# Antibody Fv variants against the sulfurtransferase TusA

Target, bacterial sulfurtransferase TusA: MAEKHINARGLQCPGPIVQIFKEAQNCAAGDILCVEVTDQGFKKDIAAWCKKTKNELLSLEEEGGVIKARIKKG

Starting Fv, numbered sequentially along each chain: VH: QVQLVQSGAEVKKPGASVKVSCKAFGYTFILFLIHWVRQAPGQGLEWVGWILPAIDMTNYAQKFQGRVTMTRDTSISTAYMELSRLRSDDTAVYYCARSEVDIRALDIWGQGTMVTVSS VL: DIQMTQSPSSVSASVGDRVTIACRASESVGTRLNWYQQRPGKAPQLLIYAASTLQSGVPSRFSGSGSGTDFTLTINSLQPEDFATYYCQQHNKRPFTFGGGTKLEIK

A model of the two together, with the target as the first chain:
Amino acid sequence: MAEKHINARGLQCPGPIVQIFKEAQNCAAGDILCVEVTDQGFKKDIAAWCKKTKNELLSLEEEGGVIKARIKKG
Amino acid sequence: QVQLVQSGAEVKKPGASVKVSCKAFGYTFILFLIHWVRQAPGQGLEWVGWILPAIDMTNYAQKFQGRVTMTRDTSISTAYMELSRLRSDDTAVYYCARSEVDIRALDIWGQGTMVTVSS
Amino acid sequence: DIQMTQSPSSVSASVGDRVTIACRASESVGTRLNWYQQRPGKAPQLLIYAASTLQSGVPSRFSGSGSGTDFTLTINSLQPEDFATYYCQQHNKRPFTFGGGTKLEIK
Repeated sequence: MAEKHINARGLQCPGPIVQIFKEAQNCAAGDILCVEVTDQGFKKDIAAWCKKTKNELLSLEEEGGVIKARIKKG
Repeated sequence: QVQLVQSGAEVKKPGASVKVSCKAFGYTFILFLIHWVRQAPGQGLEWVGWILPAIDMTNYAQKFQGRVTMTRDTSISTAYMELSRLRSDDTAVYYCARSEVDIRALDIWGQGTMVTVSS
Repeated sequence: DIQMTQSPSSVSASVGDRVTIACRASESVGTRLNWYQQRPGKAPQLLIYAASTLQSGVPSRFSGSGSGTDFTLTINSLQPEDFATYYCQQHNKRPFTFGGGTKLEIK
């Protein structure tokens, strides 16, 4: 199980989701994708994306205007 | 070559719906946005919305929210725009155009589809 | 919505002239501003993106400048094929609005 880190700060919708999608292509099931985002629309987008793609949203936290998500590759 | 090819002209009555198709060639369809832009006769360009085919994610201009639906079939690299409850001021040429997600410059346009709404 | 105002609405000029077209946004859009050319009966074509970056294949007589709210498109040494309508478009905030267009007529 590996952790992959994605810096998507400054990207606007749907930029962060595209970054996650591309990185997930290089992940095995059980790998963790850790992403940082500043676009507030991401909160809704990531939940919908995880449900549609059968990936698990483990956590979604915000500190100092930066949203931090952890996603388990399904 | 990179291109977008749209379905043919449509004539509709007020209250009907129209569905316009946009088939992509020569690039990785699912990774680019497909925007829809319309142009009423003799008038300027109006952005309708976009779809990201990879994840079936859409965004619509508020004035079309509730009347427009954008979809895609990734197996045939085709995007669709359906506009319902048509009225005469929906008469326009409807264009599809692609952009990279982050640059958002409409670098390839379809040829346009004339939709005429008349009594 | 961000209002995009183009001026003039039309301009008449001769081959060889220098023409400038203005585009003003109702709030700052940074450099998220594109320019398109539309010849009669044709789909628009991208000329400039990111306010000043020339699209591949576009002649160097076209240039763009500006940031924030005030932008210009300049055509140096106008050619007969430049007869068209020109549109600016912002993509900072949805809906991604276009200017009303500037029709360039050759004298």

All structures and changes in binding reported here were computed, not measured.

1. Engineered into the starting Fv, which was the first template, the light-chain N92→D mutation was predicted to preserve binding. The backbone of N92 had hydrogen-bonded to target Q12, whereas the aspartate only grazed it. Light-chain R32 gained packing against Q12, possibly offsetting the loss. The mutation was not kept.

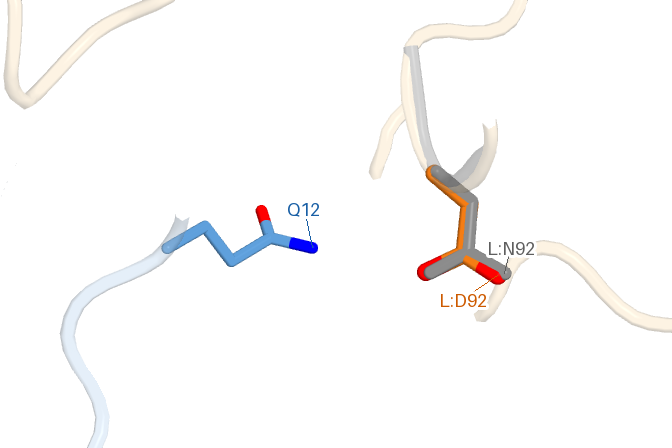
Light-chain N92→D near target Q12, with the old binder overlaid on the new pose (old side chain gray, new orange, target residues blue). Each close-up shows one of several predicted models, with close polar atoms joined by dashes; the text follows the consensus of the predictions, so the two can differ.

2. Predicted engagement of TusA by the heavy-chain D102→L variant was essentially unchanged. Aspartate had brushed target L11, G15 and Q19, and leucine brushed only the first two. Elsewhere, light-chain R32 gained packing on target Q12 and light-chain R94 a salt bridge to target D45, while heavy-chain A54 and I55 lost their packing on target F21 and I17, respectively. The template was retained.

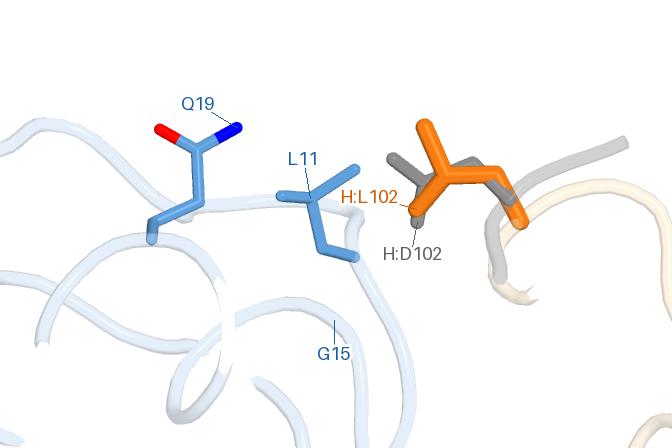
Heavy-chain D102→L with target L11, G15 and Q19.

3. Heavy-chain W50→F/V101→E impaired predicted binding. In the template, W50 lay against target C13 and P14, and V101 against target P14 and V18. The variant could not be placed reliably, so its contacts were unknown. A charge on this nonpolar patch may have been costly, but neither mutation was tested alone. Both were set aside.

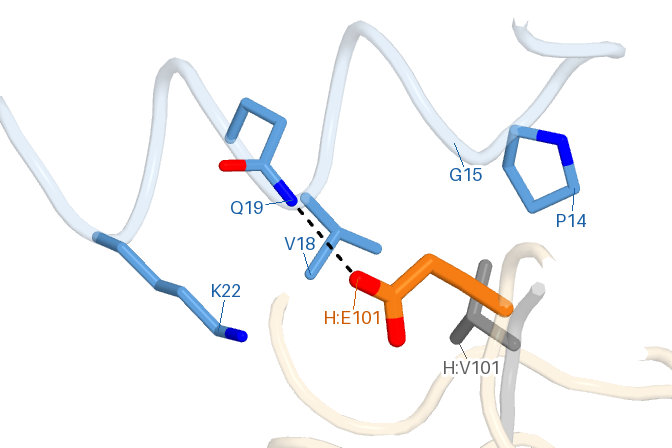
Heavy-chain V101→E with target P14, G15, V18, Q19 and K22.

4. With light-chain F96→H, the Fv was predicted to hold TusA more firmly. Phenylalanine had made no consistent target contact, and histidine only skimmed target Q12, but the surrounding contacts shifted. Light-chain H91 gained a backbone hydrogen bond to Q12, light-chain R32 traded its bond to Q12 for packing, and heavy-chain R104 moved its bond to the Q12 backbone. Heavy-chain W50 lost its packing on target C13. The benefit therefore appeared indirect, and this variant became the template.

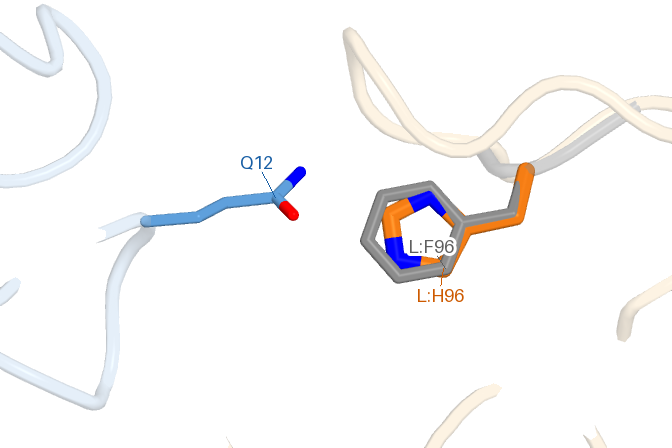
Light-chain F96→H near target Q12, with the old binder overlaid on the new pose.

5. The Fv carrying light-chain R94→Y roughly matched the template in computed binding. A salt bridge with target D45 gave way to a hydrogen bond with the backbone of target C13, and light-chain H91 lost a bond to target Q12. The polar gain and losses apparently balanced, and arginine was retained.

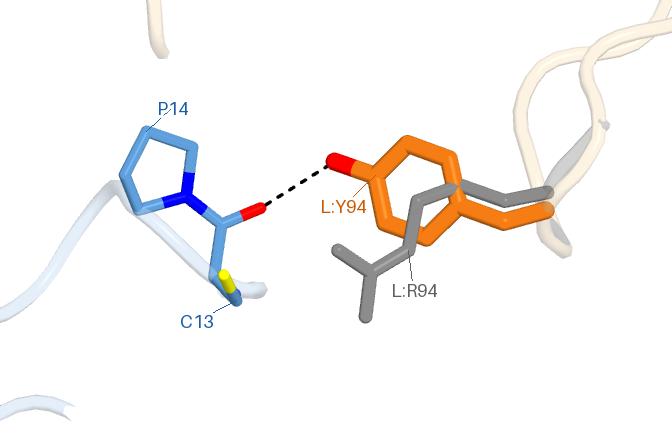
Light-chain R94→Y near target C13 and P14, with the old binder overlaid on the new pose.

6. For heavy-chain V101→L, predicted binding was about the same as for the template. Leucine kept valine's packing on target P14 and V18 and also reached target G15. The site seemed to accept a slightly larger aliphatic side chain without rewarding it, and the mutation was not adopted.

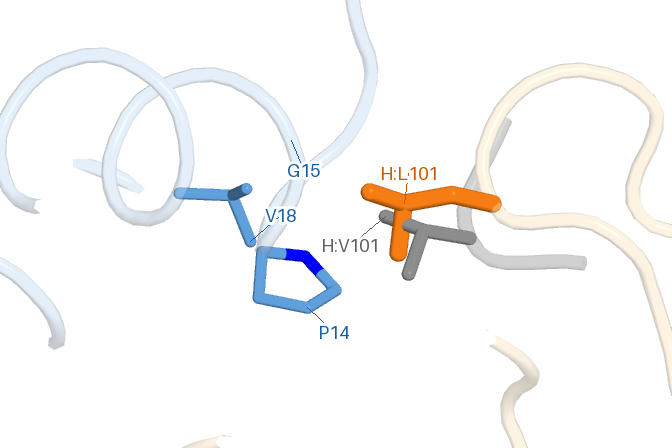
Heavy-chain V101→L with target P14, G15 and V18.

7. Introduced into the template, the heavy-chain W50→M mutation preserved modelled binding. Tryptophan had rested on target P14, while methionine made only glancing contact with target C13 and P14. This suggested that the large aromatic ring was dispensable. The template stayed as it was.

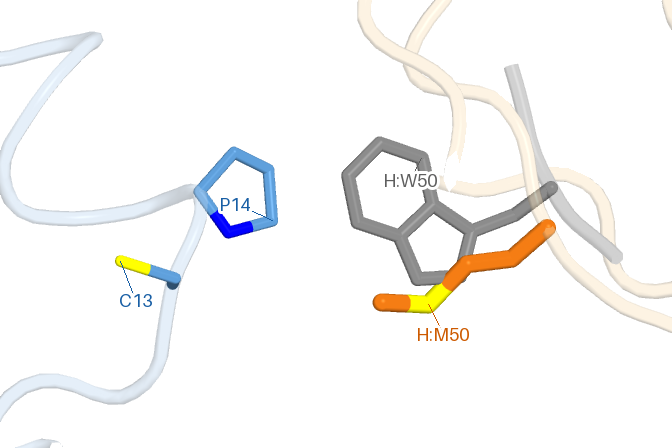
Heavy-chain W50→M with target C13 and P14.

8. Engagement of TusA by the heavy-chain D56→T variant was predicted to remain much the same. Aspartate had formed a salt bridge and a backbone hydrogen bond with target K52, which threonine scarcely reached. Charge pairs must compete with water, which may explain why losing this one mattered little. D56 was retained.

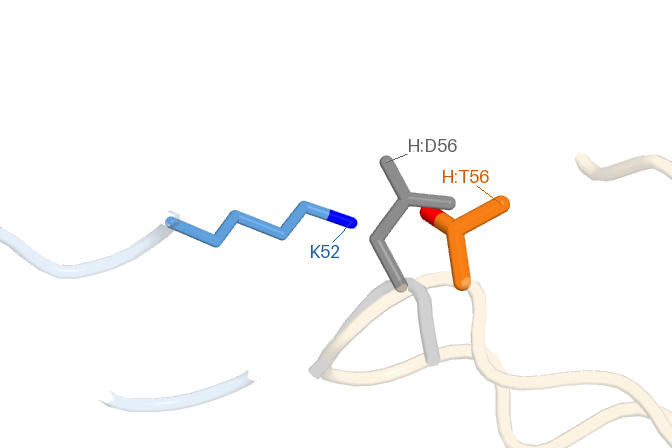
Heavy-chain D56→T with target K52.

9. Heavy-chain L33→Y severely impaired predicted binding. Leucine had packed against target P14, and the variant gave no dependable model of the complex. The bulkier tyrosine plausibly did not fit beside the proline, although no contacts were available to confirm this. The mutation was dropped.

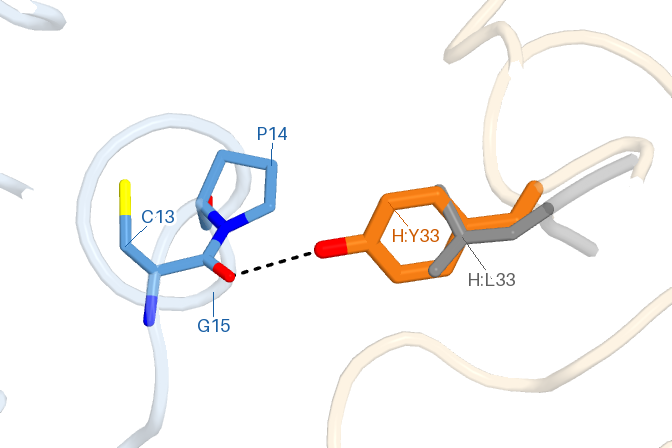
Heavy-chain L33→Y with target C13, P14 and G15.

10. With heavy-chain M57→I/V101→Y, the Fv was predicted to hold TusA far less firmly. M57 had spanned target P14, I17 and D45, but isoleucine reached only I17. At position 101, tyrosine kept contact with target V18 but exchanged P14 for G15. Both positions thus lost their packing on the proline, a likely cause, though their effects could not be separated. Neither mutation was kept.

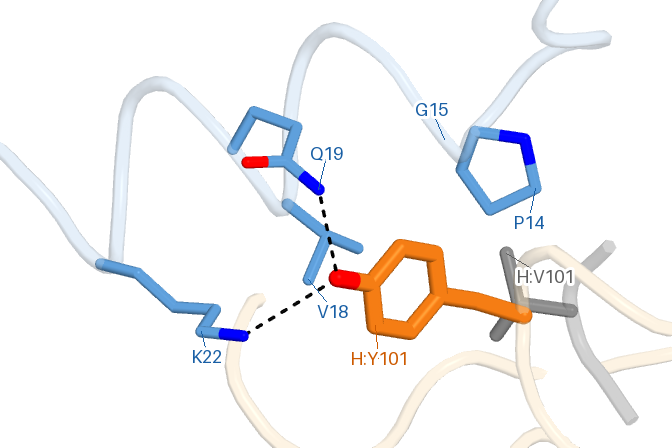
Heavy-chain V101→Y with target P14, G15, V18, Q19 and K22.

11. The Fv carrying heavy-chain D102→Q outperformed the template in predicted binding. Where aspartate had only brushed target L11 and G15, glutamine packed against L11 and hydrogen-bonded to the backbone of target Q12. Leucine had also removed the charge, without benefit on the earlier template, so glutamine's reach and hydrogen-bonding amide were the likelier explanation. This variant became the template.

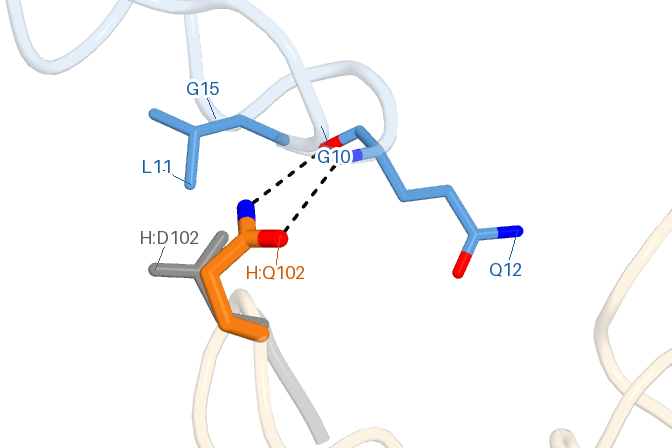
Heavy-chain D102→Q with target G10, L11, Q12 and G15.

12. For heavy-chain R104→Q, predicted binding improved relative to the template. Arginine had packed on target Q12 and bonded to the backbones of target Q12 and C13. Glutamine kept only the C13 bond, and heavy-chain Q102 also lost its bond to Q12. These contacts did not explain the gain. The mutation was carried forward.

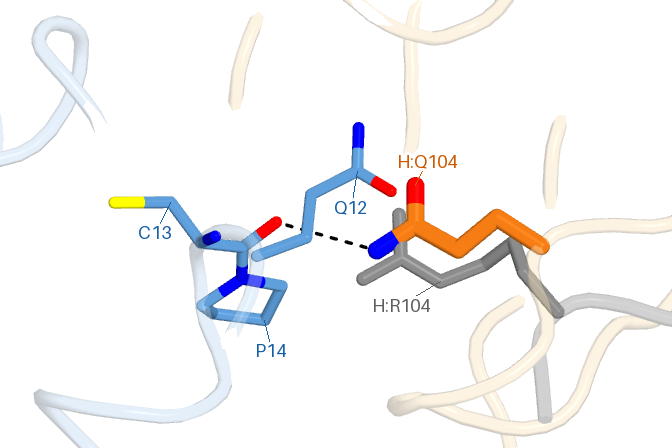
Heavy-chain R104→Q with target Q12, C13 and P14.

13. Built into the template, the heavy-chain I55→V mutation loosened predicted binding. Isoleucine had lain against target I17 and F21, whereas valine met target F21 and W49. Heavy-chain L52 and V101 gained packing on target V18, but heavy-chain M57 lost its hold on target P14. The shorter side chain may have filled the hydrophobic site around I17 less well, and I55 was retained.

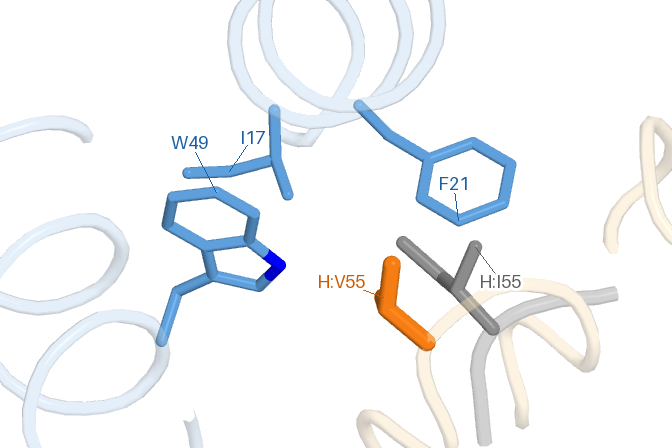
Heavy-chain I55→V with target I17, F21 and W49.

14. Modelled engagement of TusA by the heavy-chain I55→D variant waned sharply. Aspartate gave up the packing on target I17 and F21, instead touching and hydrogen-bonding to target W49 and making a backbone bond to target K52. Heavy-chain V101 gained contact with target V18. These additions apparently could not compensate for placing a charge beside a hydrophobic surface. The template was unchanged.

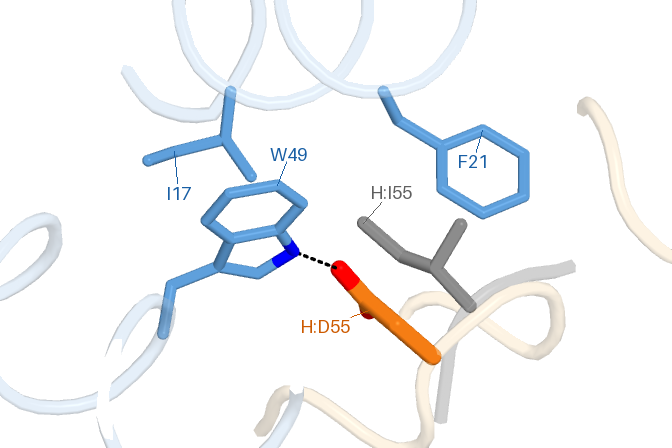
Heavy-chain I55→D with target I17, F21 and W49.

15. Heavy-chain A54→L/V101→I improved predicted binding. Alanine had no stable target contact in the template, whereas leucine reached target F21. Isoleucine at 101 packed on target P14, as valine had. Added hydrophobic contact with F21 was a plausible reason, but neither mutation was tested separately. Both were kept.

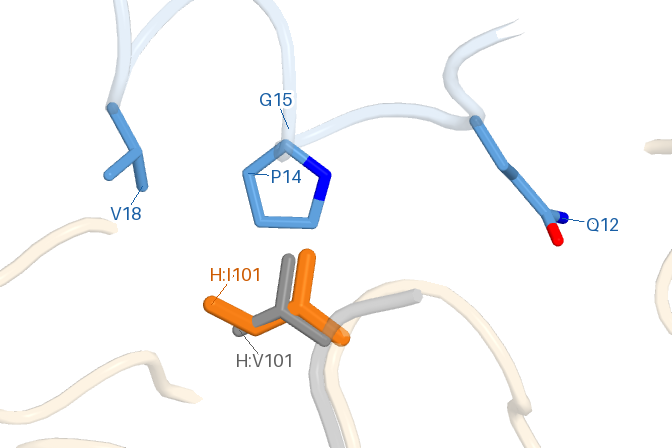
Heavy-chain V101→I with target Q12, P14, G15 and V18.

Variant 15 was the best overall, with a confidently modelled interface and far better predicted binding than the starting Fv. It combined heavy-chain A54→L/V101→I/D102→Q/R104→Q with light-chain F96→H.

Final Fv: VH: QVQLVQSGAEVKKPGASVKVSCKAFGYTFILFLIHWVRQAPGQGLEWVGWILPLIDMTNYAQKFQGRVTMTRDTSISTAYMELSRLRSDDTAVYYCARSEIQIQALDIWGQGTMVTVSS VL: DIQMTQSPSSVSASVGDRVTIACRASESVGTRLNWYQQRPGKAPQLLIYAASTLQSGVPSRFSGSGSGTDFTLTINSLQPEDFATYYCQQHNKRPHTFGGGTKLEIK

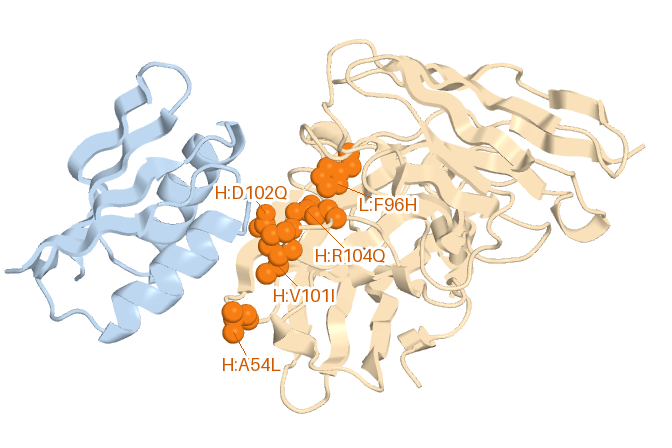
The final complex, with TusA pale blue, the Fv pale orange and side chains that differ from the start as orange spheres.

Overall, the predictions favored nonpolar cover over target P14 and the adjoining helix. Heavy-chain L33, W50, L52 and I101 surrounded the proline, while heavy-chain L54, I55 and M57 covered target I17 and F21. Medium-sized aliphatic side chains suited this surface, particularly leucine at 33 and isoleucine at 55.

Along the target's L11–C13 loop, the predictions favored uncharged hydrogen-bonding partners. In the final model, glutamines at heavy-chain 102 and 104 bonded to the loop's backbone, and light-chain H91 bonded to target Q12, with light-chain R32 packed alongside. Histidine was preferred to phenylalanine at nearby light-chain 96. The salt bridges from heavy-chain D56 and light-chain R94, like the ring of heavy-chain W50, could each be replaced with little predicted effect.

The changes to avoid were all in the heavy chain: tyrosine at 33, a shorter or acidic residue at 55, and the pairs W50→F/V101→E and M57→I/V101→Y, which brought charge or aromatic bulk to a position facing target P14.